Researcher: How can a small protein grip a surface where greasy side chains sit among charged groups and exposed backbone? That is the problem on this LRAT domain-containing protein from Meloidogyne.

The target sequence is MDVDKLQVGDLVACEMTAGFKNVIHRGVYVGETDGIGEHTIIHNFCAYCTRNSNGEIEGSEQNWITDAKMPFNIKTGGGIVIWTVEDFRNSANNYKWWIDNMEETLGKAKFSGNEVVERARKELGKREYRLWTWNCEHFATWCKFGEAKSPQIKSLCNII

The starting 64-residue minibinder is MTELERRIEEMIMFILAMDGRNPSRLVSFEVTSESDDSVQVRVTYRLASGGRLRIVMLIPKKFV

Here is the predicted structure of the unmutated complex.
């Protein structure tokens, strides 16, 4: 997908293979960020975390982290972080990533592109990742629609 | 690999992907304990830099 098609406040998706299923990780395109790059994404990323049975962060087991060359100055041990688009898409199998504003699934966006970016940047550095209630989809949908929703978690819970 | 281990692995990969970590970098996992409602696993994950990260996950039994 060509970065020239992105508009600030677009929700972006990258695909990862997890066994027989594809799983989607989501973020918010925020454009240029000083000291990082011209094309950057803010997303809820879980680093250095331990989870309880509700998917909530509950302490961390961190023996050592050798990735001192992460491309961003914001190394918060997880939570709302900012990456270049290149680093975001490199997370995906075969670099498969796309724009998915989720309006076909969730209805009309509540916030304009600039408002979405403002909401995302205001959350930068918060360490609140929770798989079941505040994951990458919850963050992205909250930025654009004002309500935190995760279709992938909802689908998982409905299978049982 | 048993069917239970396969289901556990799939949940680990799902959690990694939702976390923003590519599941293809999963090295191994081991079940470290089991309670009434969950299975505790220790996951070894390879960082892009070549280092390793150990992640403890509590996976609800209803998903495996």
């Amino acid at each position: 997908m060509d970065v020239d098609k992105l508009q600030v406040g677009d929700l972006v998706a990258c695909e990862m293979t997890a066994g027989f299923k594809n799983v989607i990780h989501r973020g918010v395109y925020v454009g240029e960020t000083d000291g990082i790059g011209e094309h950057t994404i803010i997303h809820n990323f879980c680093a250095y975390c331990t989870r309880n049975s509700n998917g909530e962060i509950e302490g961390s087991e961190q023996n050592w982290i050798t990735d001192a060359k992460m491309p961003f100055n914001i190394k918060t041990g997880g939570g709302i972080v900012i990456w270049t688009v290149e680093d975001f898409r490199n997370s995906a199998n075969n670099y498969k990533w796309w724009i998915d504003n989720m309006e076909e699934t969730l209805g009309k966006a509540k916030f304009s592109g600039n408002e979405v970016v403002e909401r995302a940047r205001k959350e930068l550095g918060k360490r609140e990742y929770r798989l079941w209630t505040w994951n990458c989809e919850h963050f992205a949908t909250w930025c654009k629609f004002g309500e935190a929703k995760s279709p992938q978690i909802k689908s998982l819970c409905n299978i049982i | 690999m048993t069917e239970l281990e396969r289901r556990i692995e799939e949940m680990i990969m799902f959690i990694l992907a939702m976390d923003g970590r590519n599941p293809s970098r999963l090295v191994s996992f081991e079940v470290t304990s089991e309670s009434d409602d969950s299975v505790q696993v220790r996951v070894t994950y390879r960082l892009a830099s070549g280092g390793r990260l150990r992640i403890v996950m509590l996976i609800p039994k209803k998903f495996v």

Modeller: All structures and outcomes here are computed, and none is measured experimentally. The binder meets the target through its first helix, the following loop, its third strand and its tail. Each mutant is built on and compared with the working design, the best so far, and its swaps are dropped unless it does better.

Researcher: What is the expected outcome of G51→E, in the binder's third strand?

Modeller: Binding is likely impaired. Binder G51 has no steady target contact, and the mutant gives no reliable bound structure, so contacts cannot explain the loss.

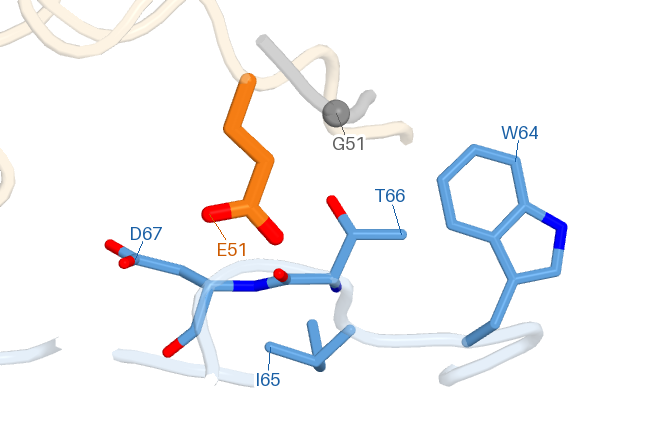
G51→E laid onto the earlier pose, with the old residue gray, the new one orange and target W64, I65, T66 and D67 blue. In every panel, a dashed line is a polar contact in that particular model; a bond that most other predictions lack is treated as absent in the text.

Researcher: Is the helix mutant D19→F a stronger or weaker binder?

Modeller: Much stronger, by prediction, and it becomes the working design. Phenylalanine gives up aspartate's salt bridge to target R51 and hydrogen bond to target Y129. It still lies against target C46 and Y129 and keeps the backbone hydrogen bond with C46, while binder N22 gains contact with target M16. Burying a charge here may cost more than its polar bonds repay.

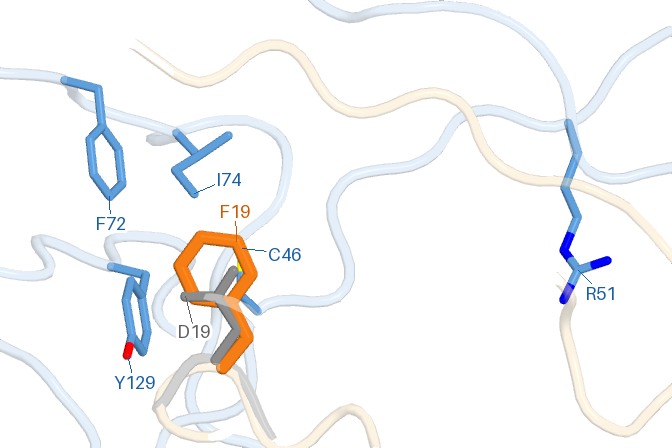
D19→F with target C46, R51, F72, I74 and Y129.

Researcher: Which better describes M13→E, also in the helix: stronger or weaker?

Modeller: A far weaker binder is predicted. Binder M13 rests against target A18 and G19, but the mutant cannot be placed with confidence, leaving the cause unclear.

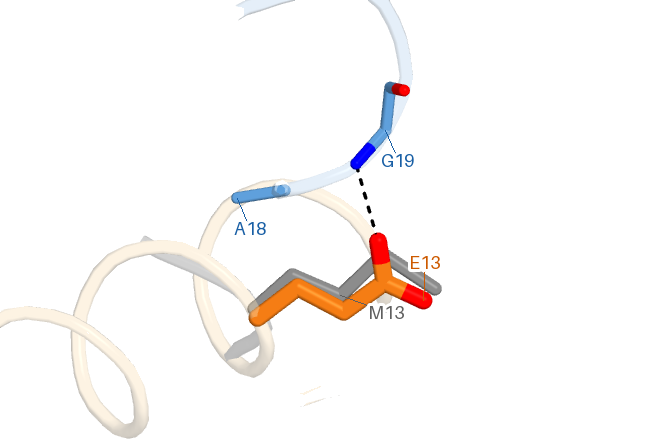
M13→E with target A18 and G19.

Researcher: What do F19→W and the loop swap P23→V do to affinity?

Modeller: They reduce predicted affinity. The binder shifts, and tryptophan reaches target W64 and T66 but loses the backbone bond with target C46. Valine trades contact with target M16 for a backbone bond with target G19. Despite new packing elsewhere, binder M18 loses its hydrogen bonds to target H25 and Y129. The larger ring may displace the helix end, though neither swap is isolated.

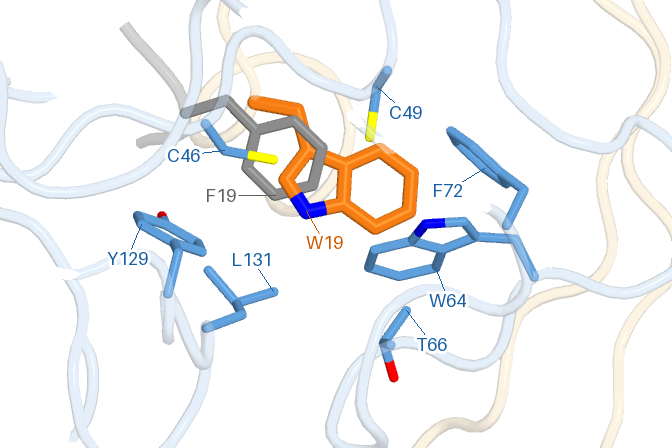
F19→W with target C46, W64, T66 and Y129.

Researcher: What outcome is expected for L58→P, in the third strand?

Modeller: Binding is likely much impaired. Binder L58 touches target I65, and the mutant has no dependable pose. Proline removes a backbone hydrogen-bond donor, but nothing establishes that as the cause.

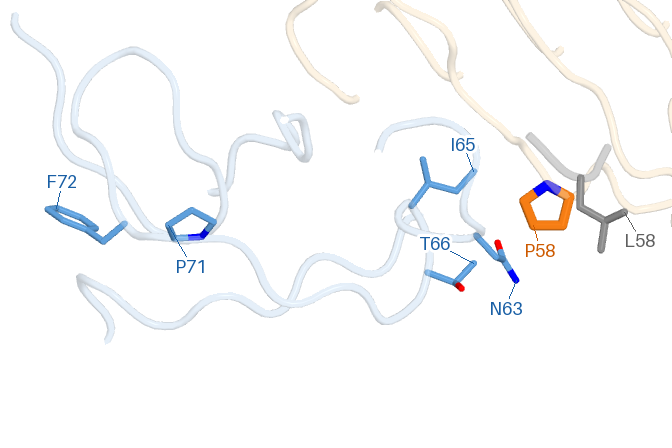
L58→P with target N63, I65 and T66.

Researcher: Is G51→E stronger or weaker now that the binder carries F19?

Modeller: Far weaker, in the prediction. Again the glycine has no stable contact to lose and the mutant cannot be reliably positioned, so the result is unexplained.

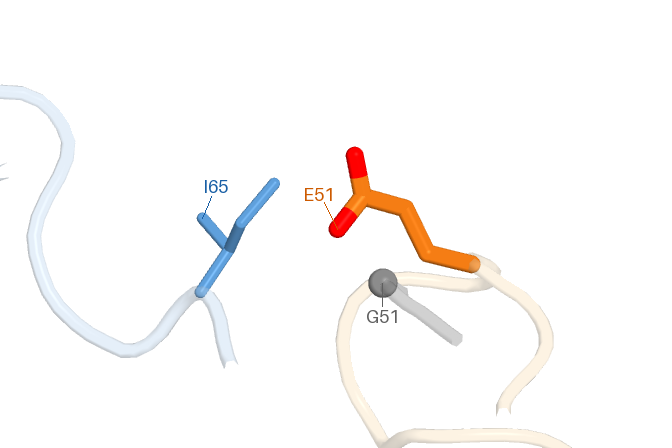
G51→E with target I65.

Researcher: Which describes the helix mutant M18→L, a stronger binder or a weaker one?

Modeller: A weaker one, as modelled. Leucine keeps the backbone bonds and the packing against target V23 and L131, and adds target I153, but loses target N135, E137 and Q152. Methionine's longer, unbranched chain probably reaches where leucine cannot.

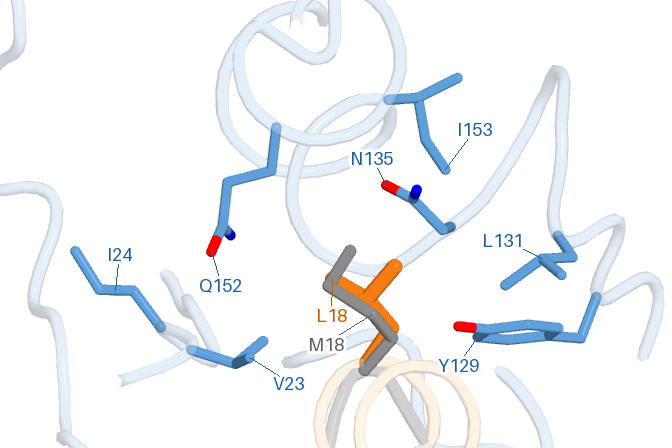
M18→L with target V23, L131, N135, Q152 and I153.

Researcher: What happens to affinity with I15→K in the helix and L53→F in the third strand?

Modeller: It is predicted to fall sharply. Binder I15 lies against target L131, and binder L53 against target Y48, C49 and I57. No trustworthy pose emerges for the mutant. A charge beside leucine or an oversized ring could be responsible.

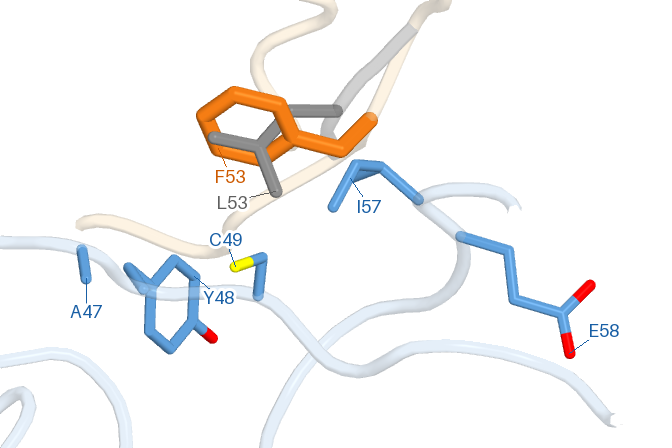
L53→F laid onto the earlier pose, with target Y48, C49 and I57.

Researcher: What is expected of F14→L in the helix with N22→D in the loop?

Modeller: Binding is likely much impaired. Binder F14 covers target V23, I153 and L156, while binder N22 hydrogen-bonds to target N93 and the backbone of target S91. Leucine offers less surface, and aspartate lacks the amide's donor, but with no convincing mutant structure either explanation is tentative.

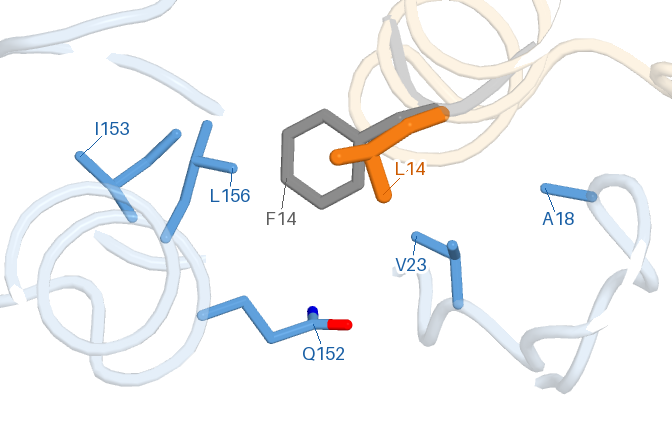
F14→L laid onto the earlier pose, with target V23, I153 and L156.

Researcher: Is F19→D with the loop swap R21→P stronger or weaker?

Modeller: Much weaker, as computed, with no reliable pose. It restores the less favored aspartate and removes an arginine that lies along target F45 and A47 and hydrogen-bonds to the backbone of target C46. Both swaps may contribute.

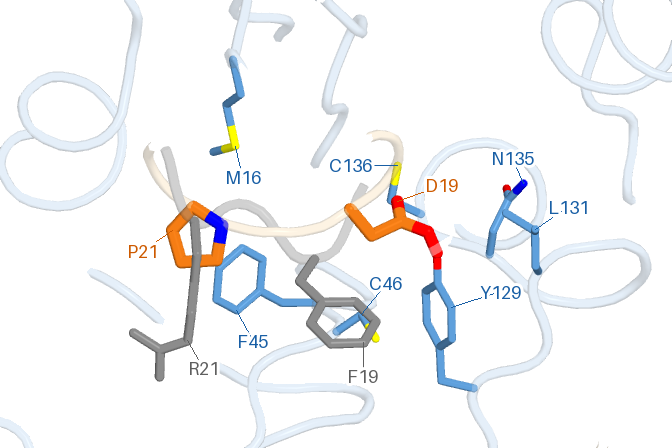
F19→D and R21→P with target F45, C46 and Y129.

Researcher: Which better describes T2→S, near the binder's amino terminus, combined with M13→E, F19→G and L58→P: stronger or weaker?

Modeller: A stronger binder is predicted, and all four swaps enter the working design. In a shifted pose, binder E13 stays against target A18 and hydrogen-bonds to the backbone of target G19. The binder's own G19 loses the ring's packing but keeps the backbone bond with target C46. Binder S2 and P58 make no lasting contact. M13→E and L58→P each fare badly alone, so their effects seem to depend on context. Perhaps glycine lets the binder settle differently, but no single swap can take the credit.

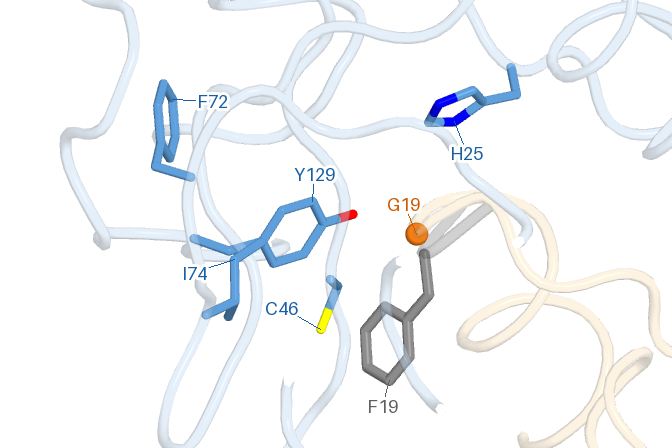
F19→G with target H25, C46 and Y129.

Researcher: What does L53→Y do to affinity?

Modeller: It greatly reduces modelled affinity. Binder L53 now rests on target W64, whereas tyrosine finds no steady partner and the pose moves. A larger ring with a polar tip may fit poorly there.

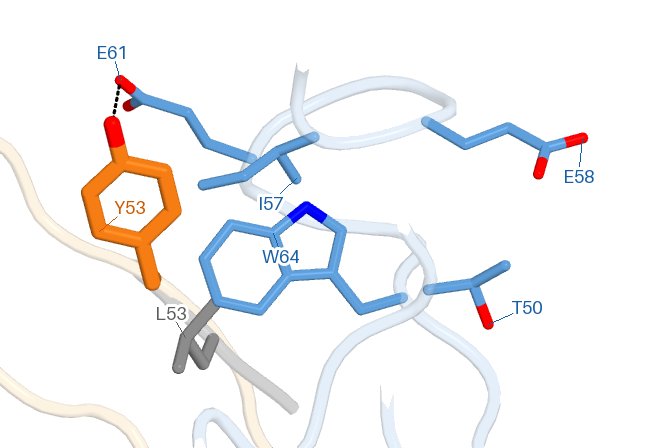
L53→Y with target I57, E61 and W64.

Researcher: What is the expected result of P23→V with R54→Y, in the third strand?

Modeller: Binding is likely far poorer. Binder P23 sits against target M16 and A18, while binder R54 only grazes target C49 and T50. The mutant's placement is uncertain. Losing proline may loosen the loop, consistent with the earlier mutant containing P23→V, but neither tests it alone.

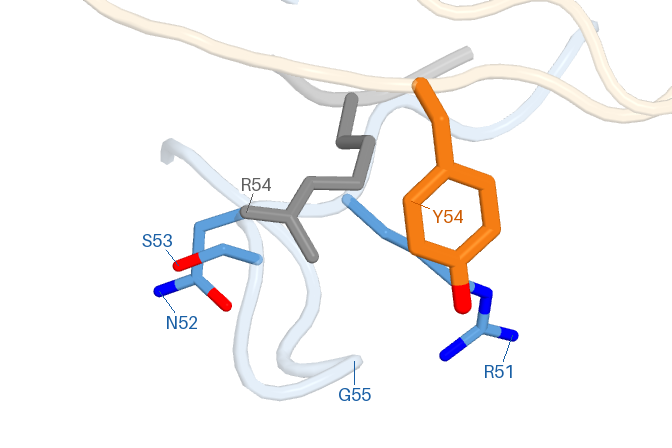
R54→Y with target R51, N52, S53 and G55.

Researcher: Is M18→Q stronger or weaker than the working design?

Modeller: Far weaker, by prediction. Glutamine still hydrogen-bonds to target H25 and Y129 but loses target L131, E137 and Q152. The binder shifts, its E13 leaving target A18 and G19 and its A17 leaving target M16. Glutamine is about as long as methionine, so this pocket appears to need nonpolar character as well as reach.

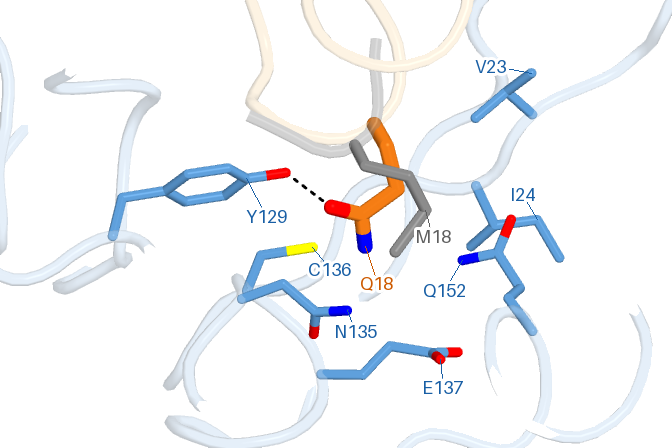
M18→Q with target V23, Y129, N135, E137 and Q152.

Researcher: Which describes E10→D in the helix, together with E13→K, N22→S and R54→L: stronger or weaker?

Modeller: A much weaker binder is expected. Binder D10 loses the packing against target F20, and binder K13 lacks the bond to target G19. Binder S22 only brushes target M16 and S91, without asparagine's hydrogen bonds, and binder L54 has no steady contact. The lost bonds plausibly matter, though the effects cannot be separated.

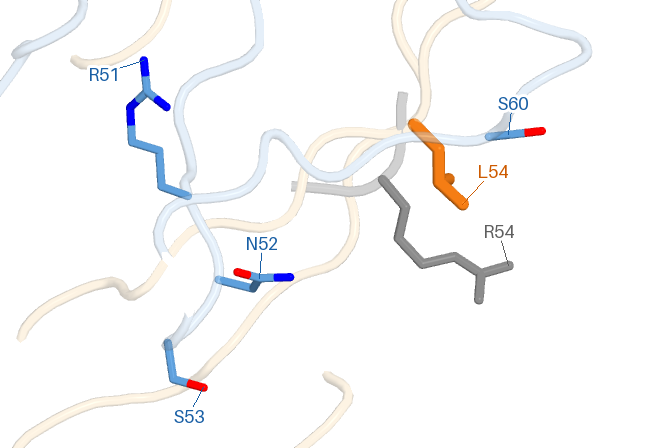
R54→L with target R51, N52, S53 and S60.

Researcher: What do E13→K, N22→H, G51→D and R54→L do to affinity?

Modeller: They lower computed affinity greatly. Histidine keeps target M16 and N93 but loses the bond to target S91, and lysine again lacks the bond to target G19. Binder D51 and L54 make little or no contact. Both this mutant and the previous one give up hydrogen bonds to the target's backbone, a possible shared cause.

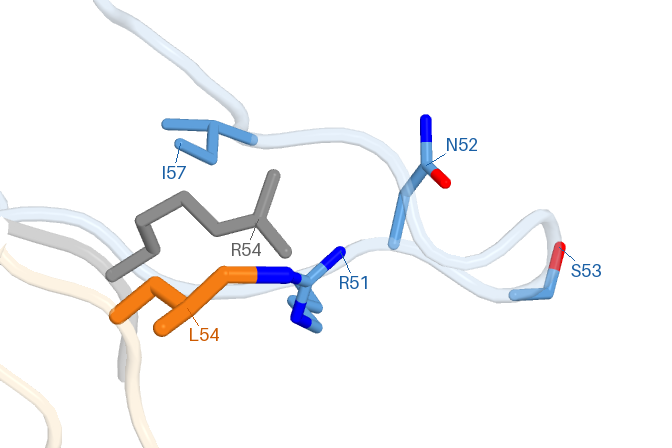
R54→L with target R51, N52, S53 and I57.

Researcher: What outcome is expected for L4→R, early in the helix, with G51→E?

Modeller: Binding is likely improved, and both swaps join the working design. Binder position 4 has no steady contact before or after, while binder E51 forms a salt bridge with target R51 and leans on target I57. The pose shifts, bringing binder L16, L53 and R54 against target Y48, I57 and E61, respectively. Given its earlier losses, glutamate probably helps only when the pose offers it a partner, and an indirect role for L4→R remains possible.

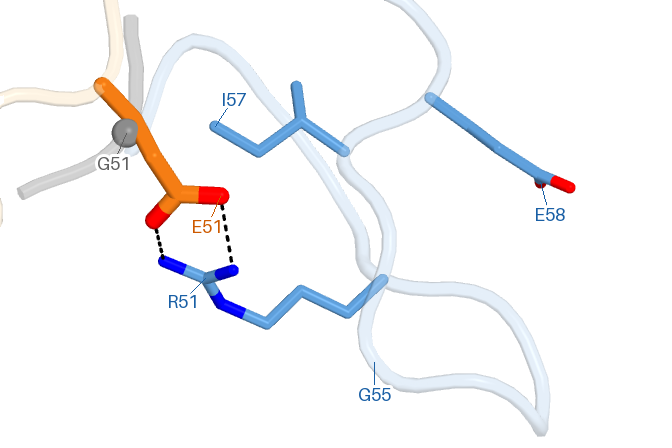
G51→E with target R51, G55, I57 and E58.

Researcher: Is the mutant with E13→H, F14→L, E51→H and the tail swap F63→Y stronger or weaker?

Modeller: Much weaker, as modelled. The histidines lose the bond to target G19 and the salt bridge to target R51. Leucine gains target L131 but leaves target V23 and I153, and tyrosine keeps target W132 but trades target L156 and I160 for C157. The pose moves, and binder A17 loses target M16 and V23. The damage may well be shared among the swaps.

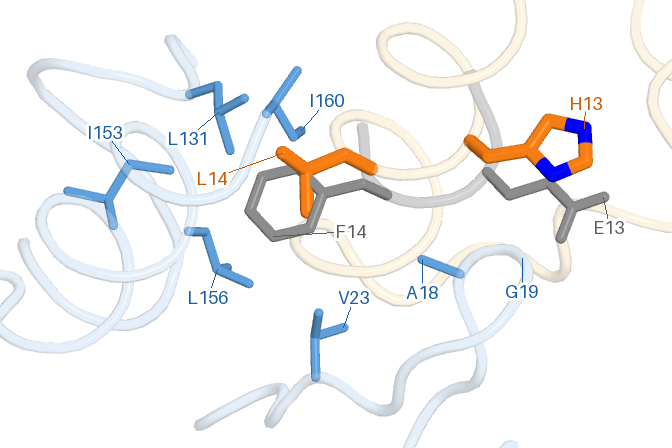
F14→L and E13→H with target A18, G19, V23, L131, I153 and L156.

Researcher: Which design is best overall?

Modeller: The one carrying T2→S, L4→R, M13→E, D19→G, G51→E and L58→P, which is predicted to bind far better than the start.

Its sequence is MSERERRIEEMIEFILAMGGRNPSRLVSFEVTSESDDSVQVRVTYRLASGERLRIVMPIPKKFV

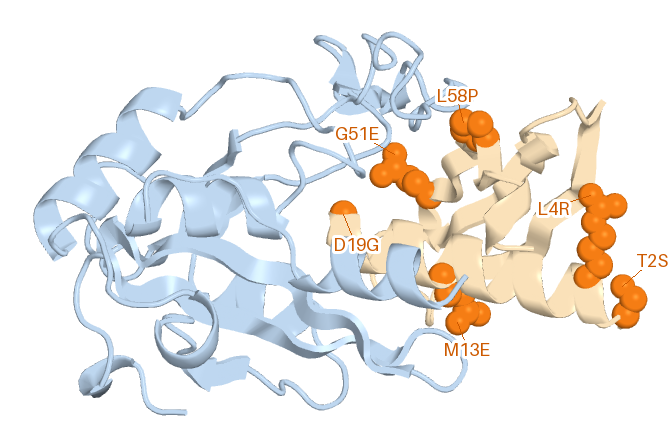
The final complex, with the target pale blue, the binder pale orange and side chains that differ from the start as orange spheres.

Researcher: What does this target want from a binder?

Modeller: The predictions favor a nonpolar helix face with a long, flexible methionine at binder position 18, where both leucine and glutamine lose ground. They favor retaining binder F14, I15 and F63 against the patch formed by target V23, L131, W132, I153 and L156, although those positions change only in combined swaps. In the binder's strand, leucine is preferred to an aromatic ring at 53.

Around that core, the favored design hydrogen-bonds to the target's backbone through binder E13, G19, R21 and N22, with binder P23 against target M16 and A18. Binder position 19 seems to want an uncharged residue that preserves the bond with target C46, such as phenylalanine or, with its accompanying swaps, glycine. Glutamates at binder 13 and 51 are favored only in combinations where they reach target G19 and R51, respectively.

The predictions argue against aspartate at binder 19 and, less directly, against tryptophan there, a charge at 15, or replacing the loop residues 21 to 23. They also favor judging each swap in context, since one that hurts alone can belong to a better design.